An arginine in a surface loop stands out at this site on the ubiquinone/menaquinone biosynthesis methyltransferase of Methanoregula sp. PtaB.Bin085. In the starting design, a 94-residue helical minibinder, it meets both acidic and hydrophobic side chains from two helices.

The target sequence, possibly a single domain, is: MLDAACGTGIVAVDLNEWMLRVGRHCTAREGTTTIEWYQSDITRMPVSDGEFDMVLCQQGLRFFPDKAAALQEMARVLAPGGRLALSVWGRAEKSPHVGIICDVFRDYFGEDSTTIFKVACSLSDPAVLRNLAGDAGFTGISIRSGVKIARHPSPAELLPAYFSAFPVAAQISALPEEERDGMFRCMMTQLVPSTENNGLAVPTENIPQTAEKE

The starting binder is: HFSLFELAFFFYNGMQNMDYEEADEIIEEIKEKLEKENVPPETKKEALEAIQEYDEFMKNYAKMSFLKAYFEAMEIAAKILLIMAQDFIKELNQ

Folding the sequences together gives this model.
């Protein structure tokens, strides 16, 4: 049990079940627990004010609609001088596979189904993130950015696995098998221009950032 | 101007997204800081061993299924992150 009164530790908050499983497995294997892993609503974590020295938040912030509340909660659990590390997606137009997936998803589930993709890219403007983080009490925002080529070894395996880590997994699983297979074939067909000898290569923009709580 | 721990988080992020060009750049930065900074010998040894696992992963990932590659990438990234997290906490405690 961590000493909540002294701000001694690191909390990692992630909605991705695979990430949590890997993190917990590695922590158990190494025999040390300096990082606590939570799968939690990031706007209401079951921890005390100022309990941690650092918050790691990779995918959790991306999918929450209320970014300000999430940042405020992360500031609440940090001790003064504590640090935040997170990442956000860049603009969807710099990640054409997101656009293709979004368009096919719209065709199968309707326009309302595409909101999650818009939410996931909603912090792509660094000025927006800086303003929200500043309002929550963070300073010293440092950004590592750039458009990189992501490579996926097997496009046919990519899409089912990719969606299993998204909040839409239940929606996809509810489709009859032939409809689900048809949707994935449609996506793969539209992704053909991005396919190379070593698998699917797509430009991505992923923007890692750090900040400090005063 | 990022610390070893912050670089480890960025590496973790790159591996999660299978952004191996970014991951390669970050690994080189981590190697440089491990050589230049006064890192405890045991921490440096563990970090370099984990980086060697990354090098081996990069030779083989294209032959793996997506799920196997993803799980191995995240395991390596989490290991490096945990090593640097432990070092970070020790520095805070003096």

That arginine is the target's Arg144. Nearby, the binder's first helix lies across target strands, while its fourth reaches toward target Met54 and Cys26. Each design below makes a few swaps in the template, the best binder so far. All structures, and all judgments of whether binding rises, falls or holds, come from computation rather than experiment.

## Design 1: positions 87 and 91

With Asp87 to Leu and Glu91 to Lys, predicted binding is essentially unchanged. Neither position on the binder's fourth helix keeps steady contact with the target, before or after, which probably explains the tolerance. The starting design remains the template.

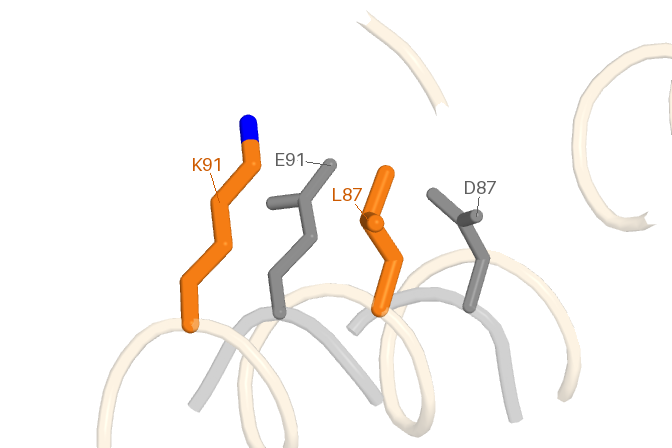
Asp87 to Leu and Glu91 to Lys, with old side chains gray and new ones orange; target residues, blue in these close-ups, are too distant to appear here. Throughout, dashed lines are the polar contacts of just the one model drawn; the text counts only contacts that most of the models share.

## Design 2: positions 7 and 10

Leu7 to Tyr and Phe10 to Gln reduce predicted binding and are discarded. In the template's first helix, Leu7 only grazes target Arg144, whereas Phe10 rests against target Arg144 and Pro208. The new design has no reliable pose, so its contacts cannot explain the result.

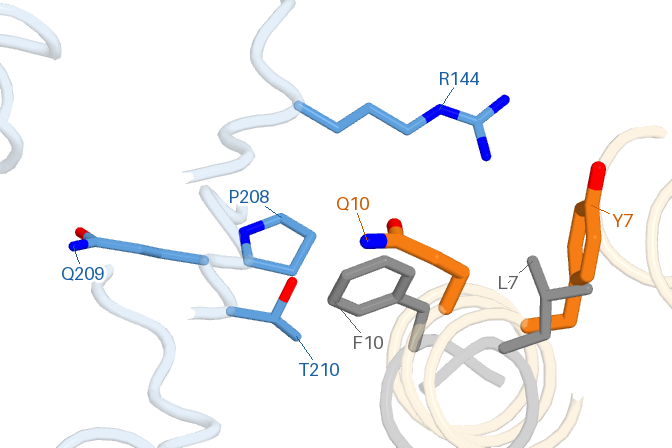
Phe10 to Gln and Leu7 to Tyr, beside target Arg144, Pro208 and Thr210.

## Design 3: positions 13, 75 and 79

Asn13 to Arg, Glu75 to Asp and Lys79 to Arg are predicted to destabilize the complex severely, and none is kept. Binder Asn13 hydrogen-bonds to target Gln58, Ser87 and Asn206, while the other two positions contribute little contact. A long, positive arginine may not fit this polar cluster, although no dependable pose supports the inference.

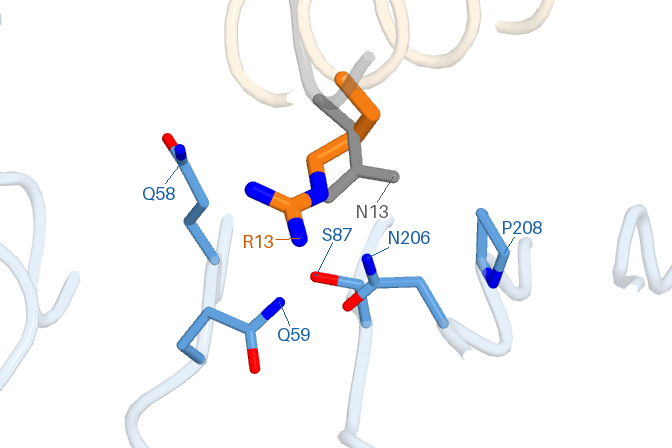
Asn13 to Arg, with target Gln58, Ser87, Asn206 and Pro208.

## Design 4: positions 2 and 92

Predicted binding after Phe2 to Glu and Leu92 to Arg is improved. In the binder's opening loop, Glu2 replaces packing against target Ser142 with a salt bridge to target Arg144. Near the other end, Leu92 merely lay against target Asp53; Arg92 forms a salt bridge with it and hydrogen-bonds to the backbone of target Pro80 and Gly81. Both swaps supply a complementary charge, so either may be responsible. This becomes the template.

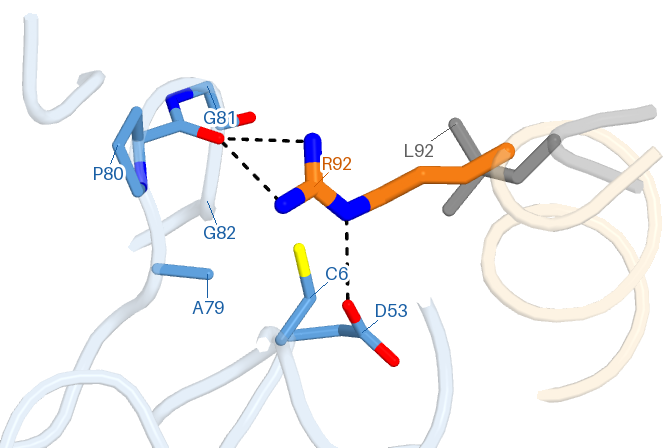
Leu92 to Arg, with target Asp53, Pro80 and Gly81.

## Design 5: positions 71 and 89

Phe71 to Leu and Ile89 to Glu reduce predicted binding, and the template stands. Binder position 71 touches target Trp18 either way. Ile89, however, sat against target Thr8, Ile10 and Asp53, and glutamate gives up that packing while bringing a negative charge close to Asp53. Repulsion is a plausible cause.

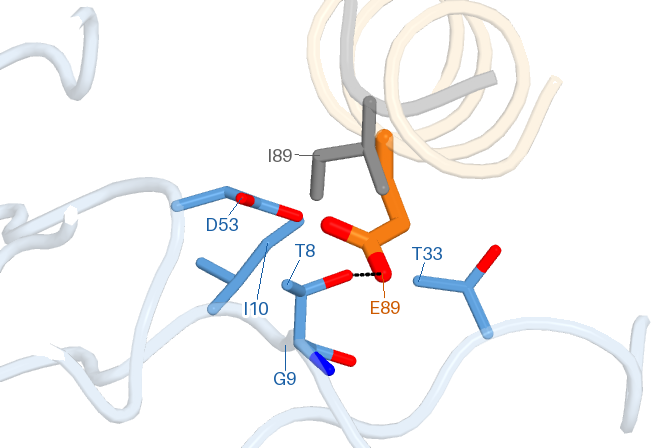
Ile89 to Glu, near target Thr8, Ile10 and Asp53.

## Design 6: positions 22, 70 and 78

Glu22 to Asn, Tyr70 to Trp and Ala78 to Met leave predicted binding about level. Binder position 22 loses only a marginal contact. Trp70 newly reaches target Trp18 and Met19, and Met78 extends alanine's contact with target Val22 to Gly23 and Cys26. Hydrogen bonds from binder Asn13 and Gln16 disappear, perhaps offsetting the added packing. The swaps are not retained.

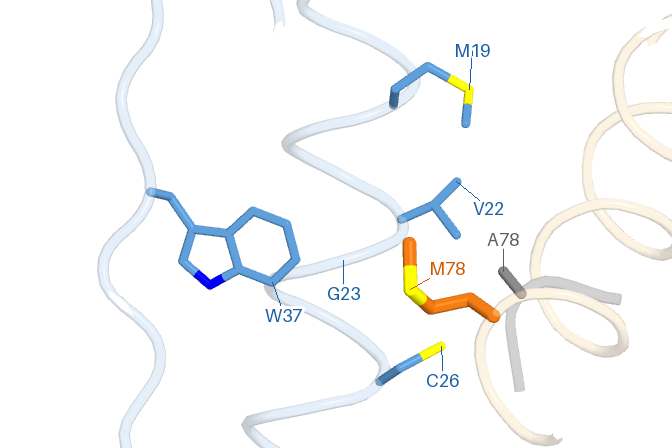
Ala78 to Met, against target Val22, Gly23 and Cys26.

## Design 7: positions 62, 66 and 93

Together, Ala62 to Lys, Phe66 to Tyr and Asn93 to His are predicted to stabilize the complex, and all enter the template. Binder position 62 remains without a steady partner, and the ring at 66 moves from target Pro153 to Glu157. His93 keeps asparagine's hydrogen bond to target Asp53 and adds packing against it. Binder Lys90 also gains a salt bridge to target Glu30, so the benefit has several possible sources.

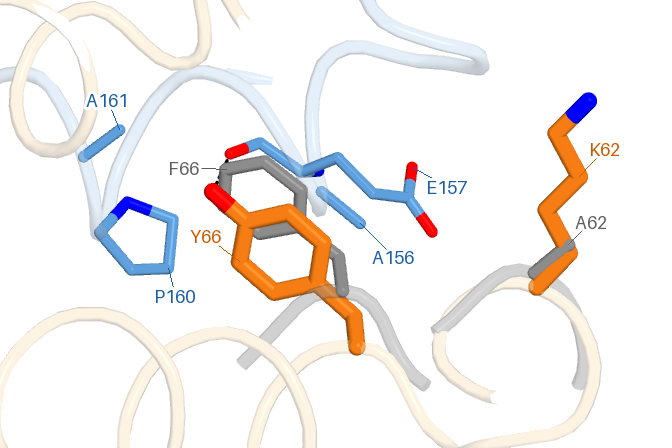
Phe66 to Tyr and Ala62 to Lys near target Glu157 and Ala161, with the old binder overlaid on the new pose.

## Design 8: positions 46, 88 and 93

For Glu46 to Lys, Phe88 to Tyr and His93 to Asn, predicted binding is reduced. Binder Lys46 pairs with target Glu30 instead of Arg29. Tyr88 preserves phenylalanine's packing on target Met54 and Arg83, adding a hydrogen bond to the backbone of target Gly81. Asn93 exchanges histidine's hold on target Asp53 for contact with Thr8, a loss that may outweigh the additions. The template is kept.

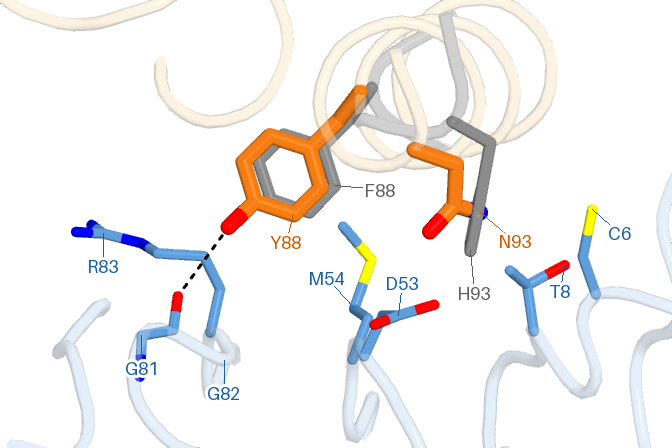
Phe88 to Tyr and His93 to Asn, with target Thr8, Asp53, Met54, Gly81 and Arg83.

## Design 9: positions 29, 86 and 88

Glu29 to Arg, Gln86 to Lys and Phe88 to Tyr are predicted to destabilize the complex and are dropped. On the binder's second helix, Arg29 turns a salt bridge with target Arg144 into a meeting of like charges. Binder Lys86 gains a salt bridge to target Glu30, but Lys90 loses its own. Tyr88 again bonds to the target backbone; since both designs containing it fare worse, it remains a suspect alongside the repulsion.

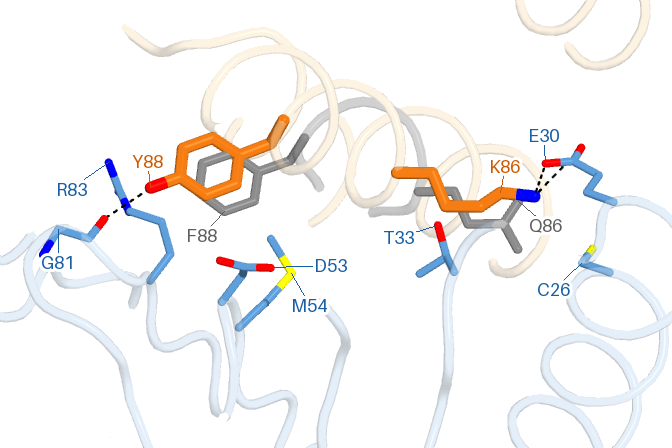
Phe88 to Tyr and Gln86 to Lys, with target Glu30, Thr33, Met54, Gly81 and Arg83.

## Design 10: positions 26 and 88

Ile26 to Thr and Phe88 to Trp make little difference to predicted binding, so the template stays. Either residue at binder position 26 just brushes target Arg144. Trp88 still covers target Met54 and Arg83 and spreads onto Asp53 and Gly82, suggesting room for a larger ring without evident benefit.

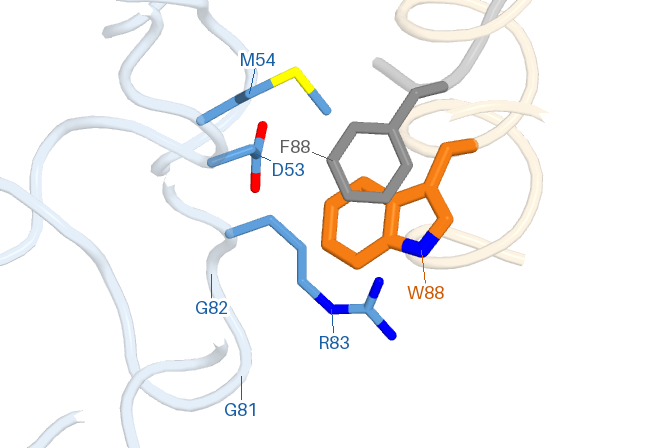
Phe88 to Trp, over target Asp53, Met54, Gly82 and Arg83.

## Design 11: positions 16 and 88

Predicted binding with Gln16 to Ala and Phe88 to Leu is reduced. Binder Ala16 cannot make glutamine's hydrogen bond to target Gln58, and the smaller Leu88 retains target Arg83 but loses Met54. Either loss could matter, and neither swap is carried forward.

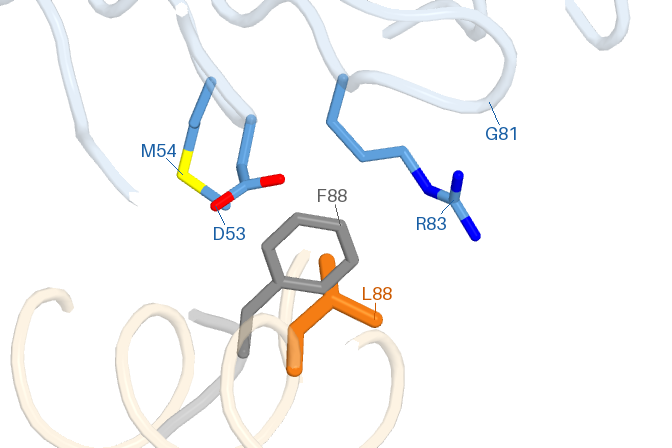
Phe88 to Leu, near target Met54 and Arg83.

## Design 12: positions 9 and 17

Phe9 to Leu and Asn17 to Met sharply reduce predicted binding and are set aside. Binder Phe9 spans target Gln58, Ala85, Leu86, Pro208 and Thr210, of which leucine reaches only Pro208. Met17 trades faint contacts for packing on target Thr204. Losing the broad aromatic surface seems the likelier cause, especially as binder Glu6 also loses its salt bridge to target Arg83.

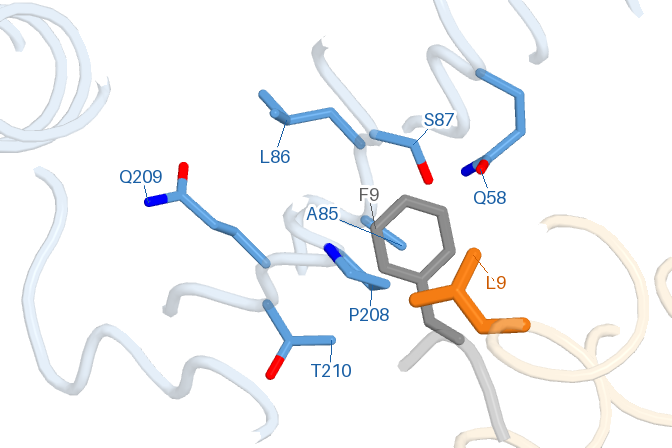
Phe9 to Leu, among target Gln58, Ala85, Leu86, Pro208 and Thr210.

## Design 13: positions 10, 29 and 71

With Phe10 to Asp, Glu29 to Gln and Phe71 to Tyr, predicted binding is roughly unchanged. Binder Asp10 gives up phenylalanine's packing but forms a salt bridge to target Arg144, possibly compensating for the one Gln29 loses. The ring at 71 moves from target Trp18 to Met19, Val22 and Trp37. The whole pose shifts, which complicates interpretation, and the template is retained.

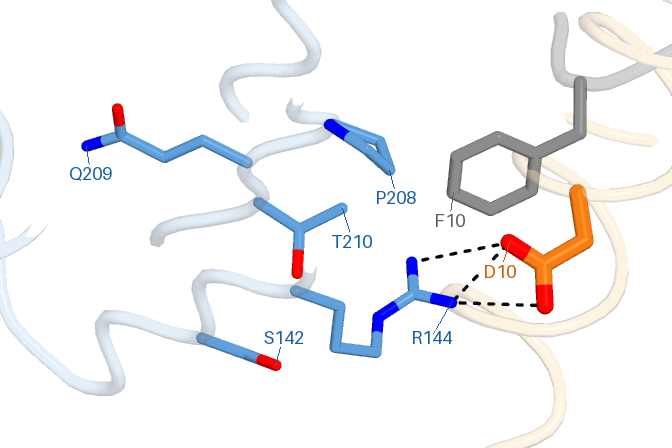
Phe10 to Asp, with target Ser142, Arg144 and Pro208.

## Design 14: positions 17, 71 and 75

Asn17 to Tyr, Phe71 to Glu and Glu75 to Tyr improve predicted binding, giving a new template. Where binder Asn17 scarcely reached the target, tyrosine lies across target Lys148, Ala150, Thr204 and Asn206. Tyr75 similarly turns glancing contacts into packing on target Val22, while Glu71 still touches target Trp18. The two new rings probably fill underused surface, though their contributions cannot be separated.

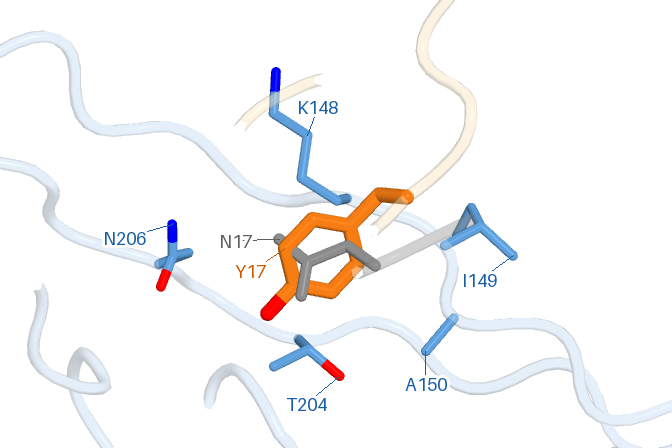
Asn17 to Tyr, against target Lys148, Ala150, Thr204 and Asn206.

## Design 15: positions 6, 19 and 85

Glu6 to Arg, Asp19 to Gly and Ala85 to Glu are predicted to destabilize the complex greatly. The first two remove the binder's salt bridges to target Arg83 and Lys148, and the third places a charge against hydrophobic target Met54. The pose shifts as well. Each swap could plausibly contribute, and all are discarded.

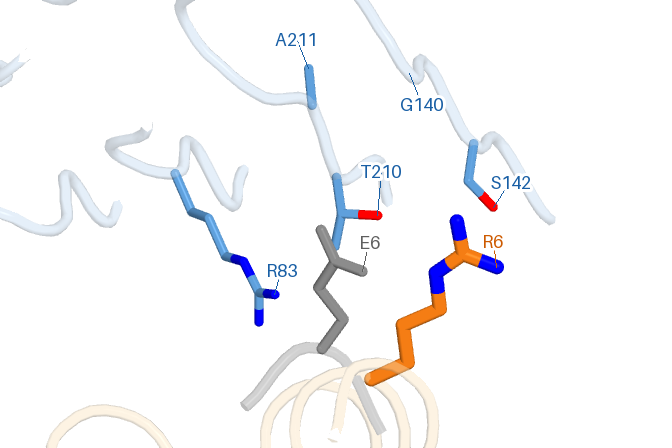
Glu6 to Arg, near target Arg83, Ser142 and Thr210.

## Design 16: positions 13 and 85

Asn13 to Asp and Ala85 to Ile are predicted to stabilize the complex, and both are kept. In the template, binder Asn13 hydrogen-bonds only to target Asn206; aspartate also engages Gln58 and Ser87. Binder Ile85 extends alanine's contact with target Met54 to Ile10. A compact hydrogen-bond acceptor and a larger hydrophobe appear to suit these sites, consistent with the earlier arginine and glutamate results, although neither swap is tested alone.

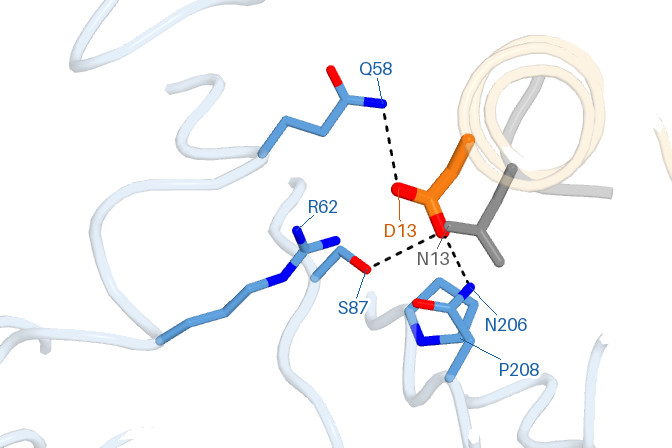
Asn13 to Asp, with target Gln58, Ser87, Asn206 and Pro208.

## What the predictions favor

The best binder is design 16, which accumulates the swaps of designs 4, 7, 14 and 16. Its interface is confidently modelled, and its predicted binding is much improved over the start.

Its sequence is: HESLFELAFFFYDGMQYMDYEEADEIIEEIKEKLEKENVPPETKKEALEAIQEYDEFMKNYKKMSYLKAYEEAMYIAAKILLIMIQDFIKERHQ

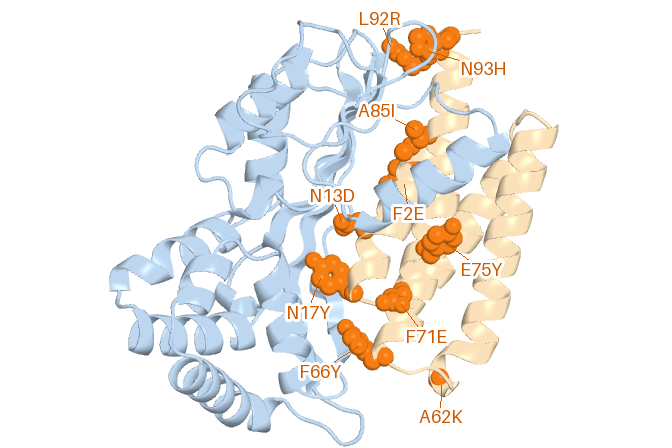
The final complex, with the target pale blue, the binder pale orange and side chains that differ from the start as orange spheres.

Because swaps always came in groups, the preferences at individual positions are inferences. Along the binder's first helix, the predictions favor phenylalanine at 9 over the target's strands, a short acceptor such as aspartate at 13, and tyrosine at 17, which finally also hydrogen-bonds to target Trp89 and Asn206. Acidic residues at binder positions 2, 19 and 29 complement target Arg144 and Lys148, and glutamate at 6 suits the surface near target Arg83 and Thr210.

Along the fourth helix, the predictions favor tyrosine at 75 against target Val22, isoleucine at 85 and 89, phenylalanine or tryptophan at 88 over target Met54, and arginine at 92 with histidine at 93 around target Asp53. They disfavor arginine at binder positions 6, 13 and 29, glutamate at 85 or 89, and shrinking the rings at 9 or 88 to leucine.